Nanobody variants against Pediococcus RNA polymerase subunit epsilon

Our target is DNA-directed RNA polymerase subunit epsilon from Pediococcus: MIFKVLFQTAAESTPKRETTESIYLEAPTKEDAIQLVEDNTDYNIEFVEPLEGKSLEYEQQSVNYKLTKF

We start from this nanobody, numbered sequentially along its chain: EVQLVESGGGLVQPGGSLRLSCAASGRPVSTYNLAWYRQAPGKGRELVAGINRDGITIYADSVKGRFTISRDNAKNTLYLQMNSLRPEDTAVYYCAAGGGSFEGSSLLDEEYALYWGQGTLVTVSS

Predicted complex (target, then binder):
Amino acid sequence: MIFKVLFQTAAESTPKRETTESIYLEAPTKEDAIQLVEDNTDYNIEFVEPLEGKSLEYEQQSVNYKLTKF
Amino acid sequence: EVQLVESGGGLVQPGGSLRLSCAASGRPVSTYNLAWYRQAPGKGRELVAGINRDGITIYADSVKGRFTISRDNAKNTLYLQMNSLRPEDTAVYYCAAGGGSFEGSSLLDEEYALYWGQGTLVTVSS
């Protein structure tokens, strides 16, 4: 399953839309996606969204779409 | 990694009090919106009380005036003071932490929860 993970860098203490970054990663579950990010980064996770169907297709059309592999 | 550990559950008589604790590690609790949920036998999990990053609190109608949510950023701990306990308060109580504050509403919605504790059992019975 593909997840979009919204996060702040570890240096941010107050989340803001303009400093929110995202990555895409493949994991079996939301919990596994969170664990992957926690194990491999210092990112402060804000939200984890499962992507499927039309939402996934929309995101994959972006020139910046890239699956993160750890 | 963020971990949450609940404690303070137990057996208490109707009218009694308990204080639940949720010790967090990995990141400061001030990073998150925080909530207590509970699940009674045979029922779904329901929100009990929440406190957002700014300290705004909400309570389920069934606990208003009896329960108080608070946090201690220095101890990295979330609390639930439970007074005037009733048999219907019997449940497993869970601590949850989440983000997604940009929308403002439903920040304590279960969908926004990222981290959960294992739960602590509260039994209110004679």
């Amino acid at each position: 399953m593909i997840f979009k993970v919204l996060f702040q860098t570890a240096a941010e203490s107050t989340p803001k839309r303009e400093t929110t970054e995202s990555i895409y990663l493949e994991a079996p579950t939301k919990e596994d996606a969170i664990q992957l990010v926690e194990d491999n980064t210092d990112y402060n996770i804000e939200f984890v969204e499962p992507l499927e169907g039309k939402s996934l297709e929309y995101e994959q059309q972006s020139v910046n779409y890239k699956l993160t592999k750890f | 990694e963020v971990q949450l550990v609940e404690s303070g559950g137990g057996l208490v008589q109707p009218g009694g009090s308990l204080r639940l604790s949720c010790a967090a590690s990995g990141r400061p609790v001030s990073t998150y919106n925080l909530a207590w949920y509970r699940q009674a036998p045979g029922k779904g999990r329901e929100l009990v009380a929440g406190i957002n990053r700014d300290g705004i609190t909400i309570y389920a109608d069934s606990v208003k005036g009896r329960f108080t949510i608070s946090r201690d950023n220095a101890k990295n701990t979330l609390y639930l003071q439970m007074n005037s306990l009733r048999p219907e308060d019997t449940a497993v109580y869970y601590c949850a932490a989440g983000g997604g504050s940009f929308e403002g509403s439903s920040l304590l919605d279960e969908e926004y929860a990222l981290y959960w504790g294992q739960g602590t059992l509260v039994t209110v019975s004679s």

Every structure and every change in binding that follows is a computed prediction, and none has been measured.

Trial 1. We begin with S101L, which is predicted to bind the target better than the starting design. Ser101, in the binder's CDR3 loop, has no lasting contact with the target. Leucine there rests against the target's Pro15, Lys16, Arg17 and Glu46, and makes a backbone hydrogen bond to Glu46. Next door, the binder's Phe102 leaves Pro15 and Lys16 and picks up the target's Phe47, while the binder's Arg53 loses its salt bridge to Glu46. The added nonpolar packing probably outweighs that loss. We keep S101L, and this becomes the template, the best design so far, on which we build and against which we compare.

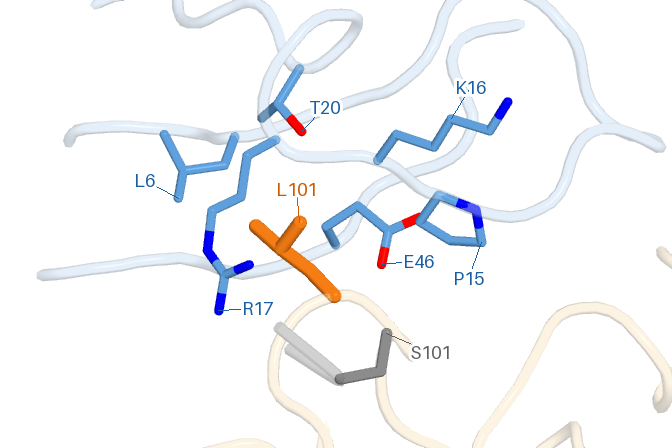
S101L beside the target's Pro15, Lys16, Arg17 and Glu46, with the old side chain gray, the new one orange and target residues blue. Here and below, any dashes link polar atoms that lie close in one sampled model; some don't hold up in repeat predictions, and the text doesn't count them.

Trial 2. In terms of predicted binding, F102P is a step backward from the template. Proline still touches the target's Phe47, as phenylalanine does, so look at its neighbor. The binder's Leu101 gains the target's Thr20 but loses Pro15, Arg17 and its backbone hydrogen bond to Glu46. Proline restricts the backbone, and here it may bend the loop unfavorably as well as removing an aromatic ring.

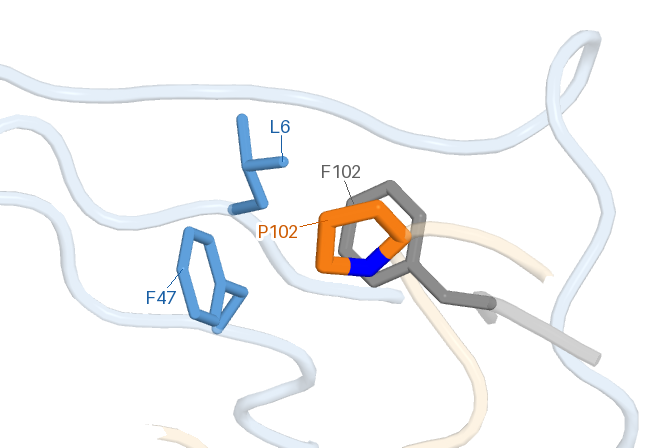
F102P with the target's Leu6 and Phe47.

Trial 3. The bottom line on L101T is poorer predicted binding. Threonine holds none of leucine's contacts with the target's Pro15, Lys16, Arg17 and Glu46, not even the backbone hydrogen bond. The binder's Phe102 also trades the target's Phe47 for Thr20. A short, polar side chain seems unable to anchor this part of CDR3.

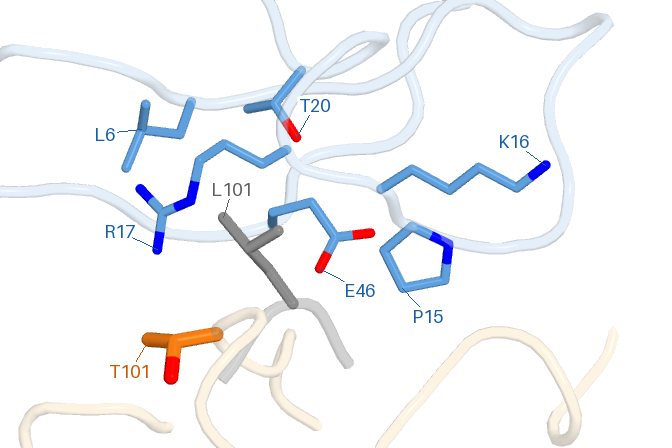
L101T with the target's Pro15, Lys16, Arg17, Thr20 and Glu46.

Trial 4. Following R53N, computed affinity stays at about the template's level. Arg53, in the binder's CDR2, lies against the target's Pro15, whereas the shorter asparagine only grazes it. That contact apparently contributes little, and we stay with arginine.

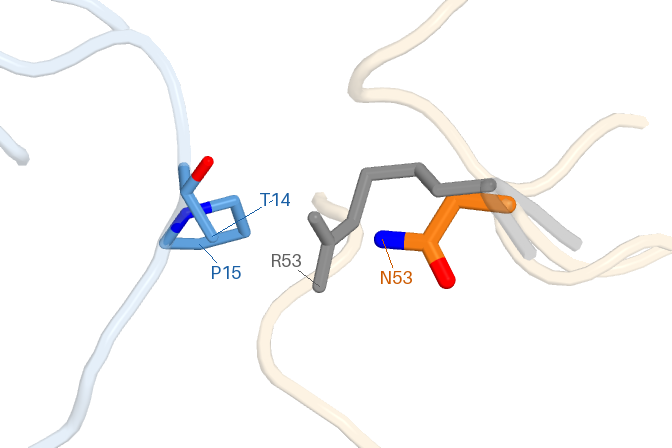
R53N near the target's Thr14 and Pro15.

Trial 5. The Y112M variant is modelled as a worse binder than the template. Both tyrosine and methionine at this CDR3 position meet the target's Phe47, so the contacts alone don't explain the difference. Perhaps a flat, rigid ring fits against that phenylalanine better than a flexible chain does.

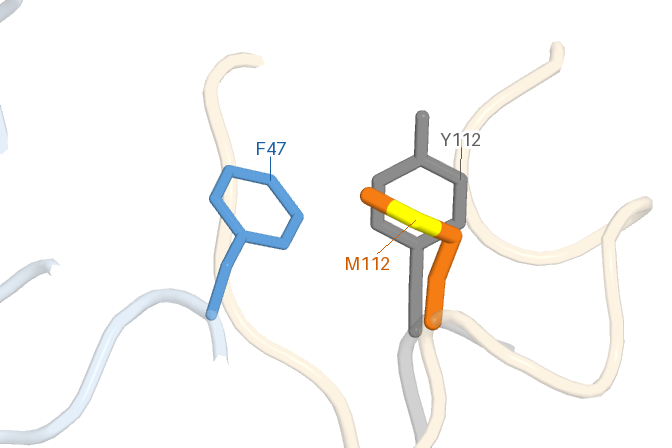
Y112M beside the target's Phe47.

Trial 6. For predicted binding, G100A/L114N is a large step backward. In the template, the binder's Gly100 makes a backbone hydrogen bond to the target's Glu46, and its Leu114 nestles among the target's Ile34, Ile45, Glu46 and Phe47. The variant can't be placed reliably on the target, so we have no new contacts to read. Asparagine may suit that largely nonpolar patch poorly, or alanine may crowd the loop, but we can't separate the two.

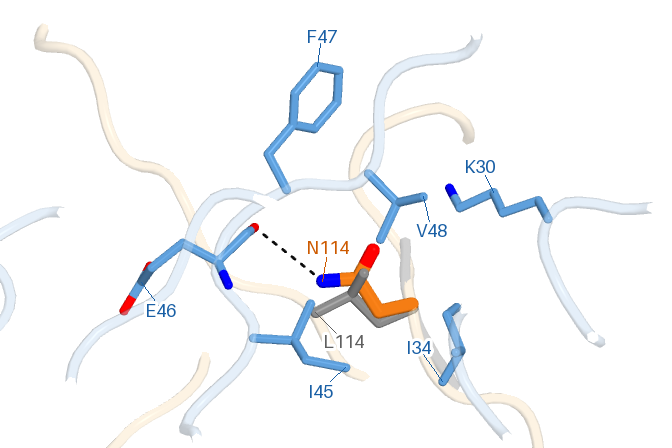
The L114N edit, with target residues including Ile34, Ile45, Glu46 and Phe47.

Trial 7. For L101Y, the prediction comes down to poorer binding. Tyrosine keeps the contacts with the target's Lys16, Arg17 and Glu46, backbone hydrogen bond included, but lets go of Pro15. With so much preserved, my reading is that the broad, stiff ring fits this spot less comfortably than leucine.

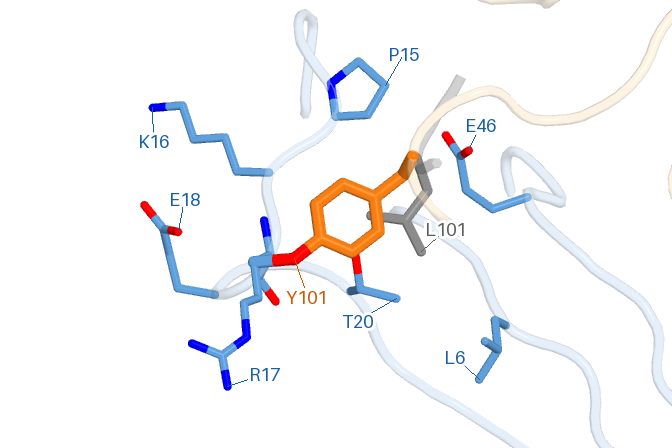
L101Y among the target's Pro15, Lys16, Arg17 and Glu46.

Trial 8. Following E103P/A113I, predicted affinity rises sharply over the template's. The binder's position 103 has no stable target contact before or after, and position 113 keeps its backbone hydrogen bond to the target's Lys30. What is new is that the binder's Phe102 also reaches the target's Glu46, which hardly explains so large a gain. Proline and the branched isoleucine may both help hold CDR3 in a useful shape, though we can't credit either alone. Both edits go into the template.

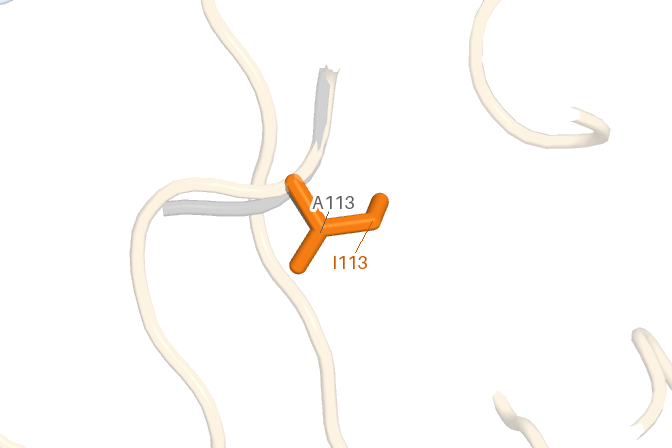
The A113I edit, with no target residue near enough to be drawn.

Trial 9. The F102I variant is predicted to be a far worse binder than our new template. Phenylalanine spans the target's Glu46 and Phe47, while isoleucine reaches only Phe47. Both side chains are hydrophobic, so it is probably the ring's reach and flat face that count on this strand.

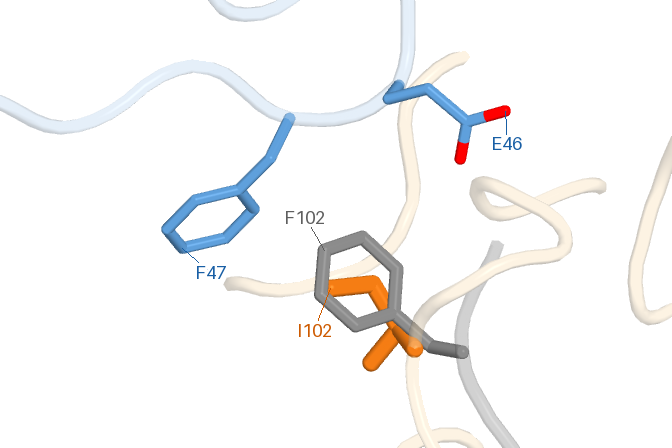
F102I against the target's Glu46 and Phe47.

Trial 10. In terms of modelled binding, I113Y/Y115F is a major setback. Tyrosine at 113 only brushes the target's Lys30, without the backbone hydrogen bond. Phenylalanine at 115 stays against the target's Ile34 and Glu38 and adds Ile45, but has no hydroxyl to bond with Glu38. Other contacts shift too: the binder's Val2, Arg27 and Thr31 gain the target's Glu38, Glu46 and Pro15, respectively, while its Arg27, Arg53 and Leu114 lose the target's Tyr43, Pro15 and Glu46. The lost hydrogen bonds are plausible causes, but this trial can't divide the blame between the edits.

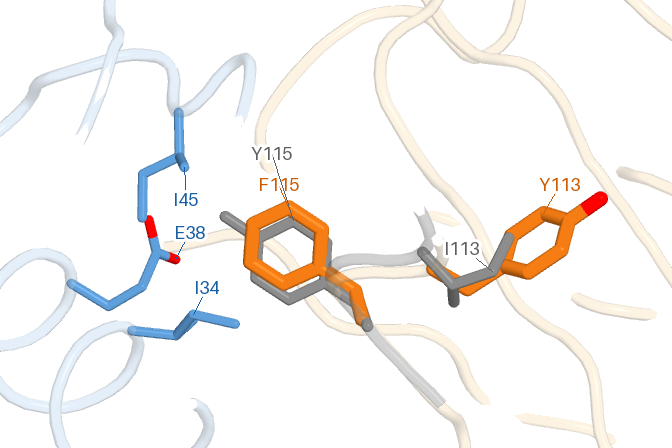
I113Y/Y115F with the target's Ile34, Glu38 and Ile45.

Trial 11. The bottom line on R27Y/R53K is much poorer predicted binding. Arg27, in the binder's CDR1, forms a salt bridge with the target's Glu38, hydrogen bonds to the backbone of Tyr43, and both touches and bonds to Asn44. The binder's Arg53 rests on the target's Pro15. No trustworthy arrangement emerges for the variant. Lysine preserves the charge at 53, a position that tolerates asparagine, so I suspect the loss of Arg27, although the pair doesn't prove it.

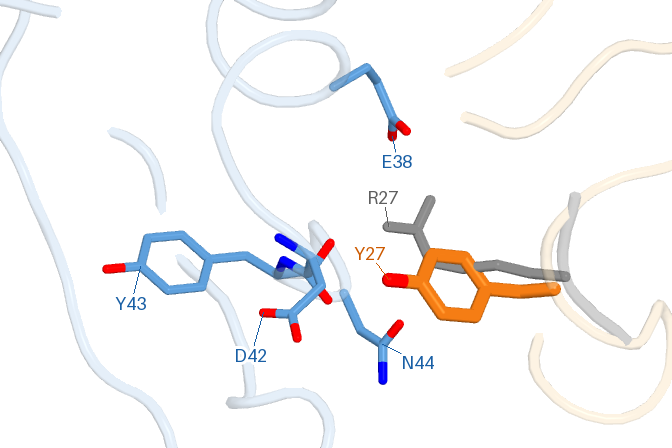
R27Y laid onto the template's pose, near the target's Glu38, Asp42, Tyr43 and Asn44.

Trial 12. With L101Y/I113V, computed affinity decreases. This time tyrosine retains leucine's contacts with the target's Pro15, Lys16, Arg17 and Glu46, and valine keeps the backbone hydrogen bond to the target's Lys30. The binder's Phe102, however, slips off Glu46. Since L101Y is unfavorable by itself in trial 7, it may be responsible here too, and valine's own effect remains unknown.

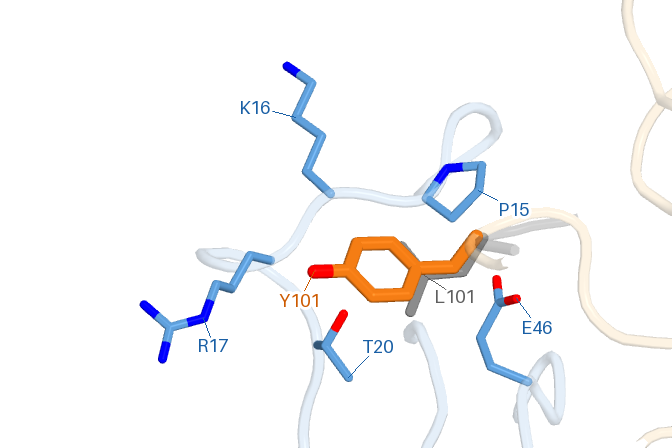
The L101Y edit, with the target's Pro15, Lys16, Arg17, Thr20 and Glu46.

Trial 13. The R27N variant is expected to bind far worse than the template. Once again the complex is too uncertain to describe, but now only position 27 has changed. Asparagine can form hydrogen bonds, yet it is short and neutral. That suggests arginine's length and positive charge are what serve the target's Glu38, Tyr43 and Asn44.

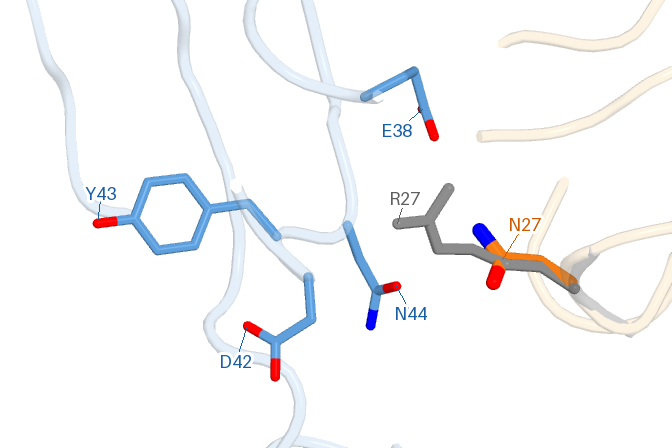
R27N laid onto the template's pose, beside the target's Glu38, Asp42, Tyr43 and Asn44.

Trial 14. As far as predicted binding goes, G100R/L101Y is a step backward. Both positions keep their backbone hydrogen bonds to the target's Glu46. Arginine adds a hydrogen bond to the backbone of the target's Ser13 and leans on Pro15, while tyrosine exchanges the target's Lys16 for Thr20. Meanwhile the binder's Arg53 loses Pro15, and its Phe102 loses Glu46. The new contacts apparently don't compensate, even with the binder's Glu1 no longer near the target's like-charged Asp39. With tyrosine present, we can't judge the arginine separately.

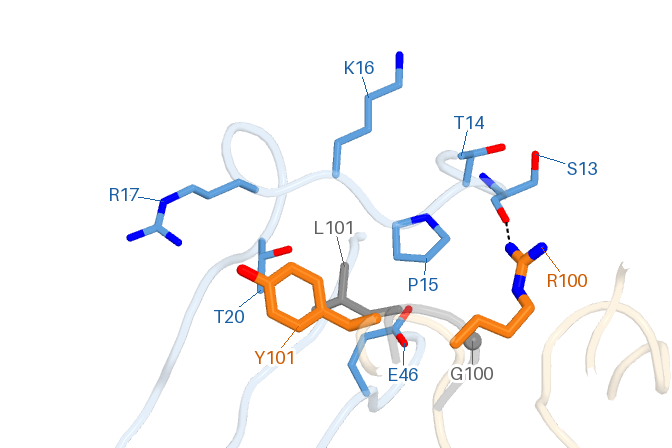
G100R/L101Y with target residues including Ser13, Pro15, Arg17, Thr20 and Glu46.

Trial 15. For G100N/F102H, the upshot is much poorer modelled binding. Asparagine preserves the backbone hydrogen bond to the target's Glu46, but histidine has no steady hold where phenylalanine covers Glu46 and Phe47. The binder's Leu101 also moves from the target's Pro15 and Lys16 to Leu6. Trouble with a smaller, more polar ring would fit the other edits at 102, though asparagine may contribute.

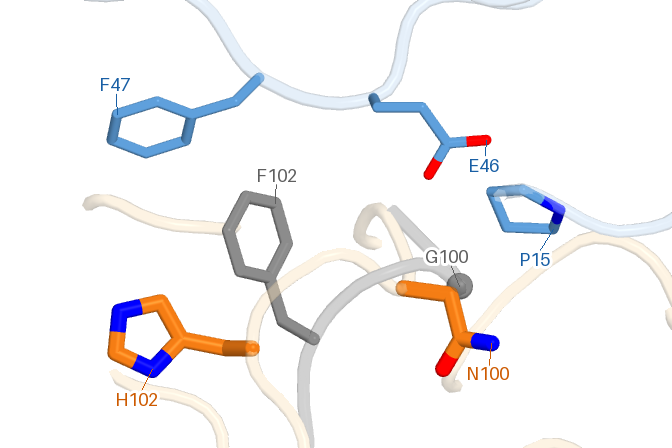
G100N/F102H with the target's Pro15, Glu46 and Phe47.

Trial 16. Following I113Y, predicted affinity falls steeply. The backbone hydrogen bond to the target's Lys30 survives, and the changes lie elsewhere. The binder's Arg27 loses its bond to the target's Tyr43, its Thr31 replaces Arg53 against the target's Pro15, and its Leu114 gains the target's Val48. These shifts don't clearly explain the drop, but the bulky ring may alter how the binder sits. Notice that this edit could account for trial 10, leaving the cost of Y115F unsettled.

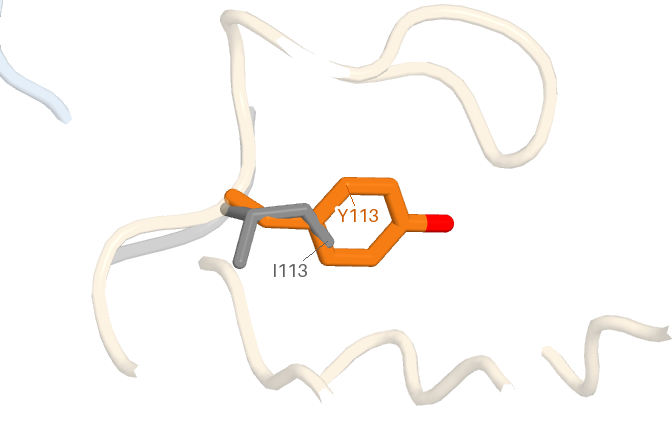
I113Y, with no target residue close enough to appear.

Trial 17. The L101M variant is predicted to be about as good a binder as the template. Methionine keeps the target's Pro15 and Glu46, along with the backbone hydrogen bond, and touches Thr20 in place of Lys16 and Arg17. A nonpolar chain of similar size seems to do the same job. Leucine stays in the template.

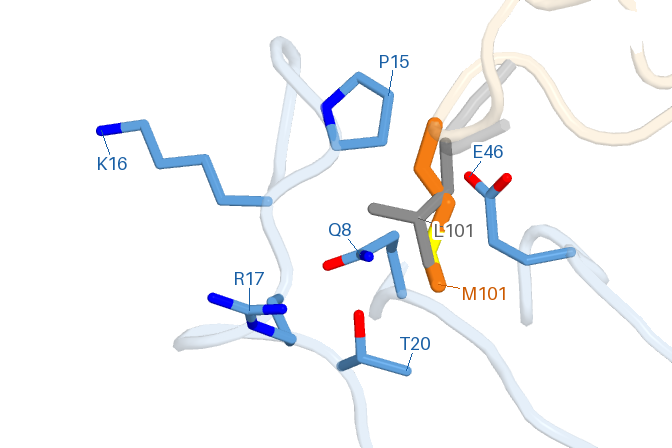
L101M among the target's Pro15, Lys16, Arg17, Thr20 and Glu46.

Trial 18. In computed binding, L101D is a long step backward. You might expect aspartate to welcome the target's Lys16 and Arg17, but it loses both, loses Glu46, and only skims Pro15. The binder's Phe102 comes off Glu46 as well. This site probably rewards nonpolar packing, and a carboxylate would be costly to bury beside the negative Glu46.

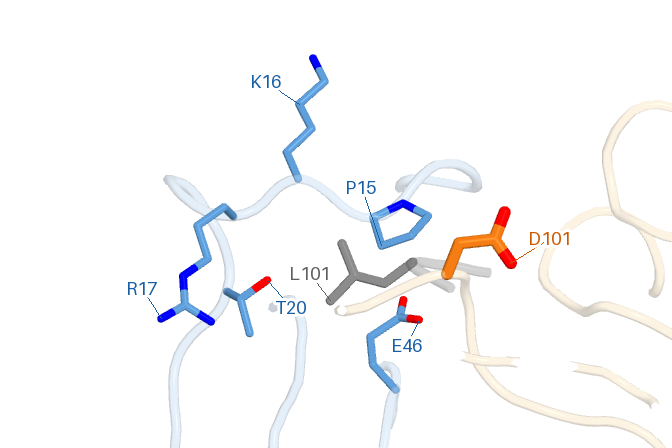
L101D near the target's Pro15, Lys16, Arg17 and Glu46.

Trial 19. The bottom line on Y32F is improved predicted binding. Tyr32, in the binder's CDR1, just grazes the target's Ile45, and phenylalanine has no persistent target contact at all. However, the binder's Arg27 gains a salt bridge to the target's Glu46 and bonds to the backbone of Ile45 instead of Tyr43. The binder's Val2 gains a backbone hydrogen bond to the target's Glu38, and its Glu1 is no longer close to the target's Asp39. Removing the hydroxyl may let Arg27 settle differently, though some of the same contacts appear in trial 10, so they don't guarantee a gain. We keep Y32F.

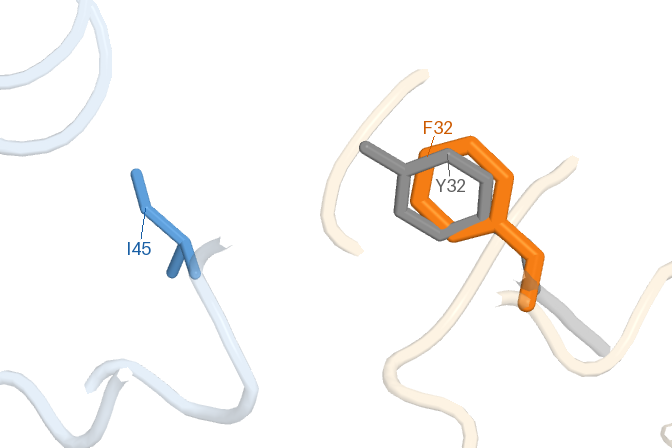
Y32F near the target's Ile45.

The best design overall therefore carries Y32F/S101L/E103P/A113I. It is predicted to bind far better than the start, and its interface is modelled with confidence.

Here is its sequence: EVQLVESGGGLVQPGGSLRLSCAASGRPVSTFNLAWYRQAPGKGRELVAGINRDGITIYADSVKGRFTISRDNAKNTLYLQMNSLRPEDTAVYYCAAGGGLFPGSSLLDEEYILYWGQGTLVTVSS

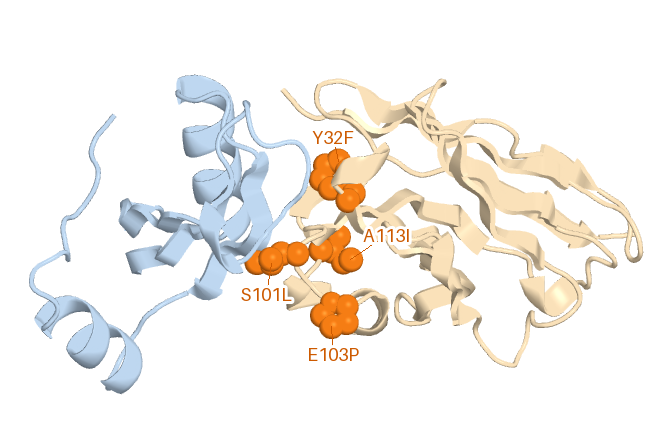
The whole final complex, with the target pale blue, the binder pale orange and the side chains that differ from the start as orange spheres.

So what does this target want from a binder? The predictions favor a CDR3 that lies against the target's Glu46 and Phe47, with backbone hydrogen bonds from binder positions 100 and 101. At 101 they favor a medium-sized nonpolar chain, leucine or methionine, reaching the target's loop around Pro15. They favor aromatic rings against Phe47, supplied by the binder's Phe102 and Tyr112, and a long, positive arginine at binder position 27, near the target's Asn44 and its acidic neighbors.

The best design also retains Gly100, Leu114 on the target's nonpolar patch and Tyr115 against the target's Ile34 and Glu38, although we only see these changed in pairs. Side chains with little direct contact matter too: the predictions favor the binder's Phe32, and Pro103 together with Ile113, while position 53 looks tolerant.

What they argue against in the binder is a short polar, acidic or bulky aromatic residue at 101, proline or isoleucine at 102, methionine at 112, tyrosine at 113, and giving up Arg27.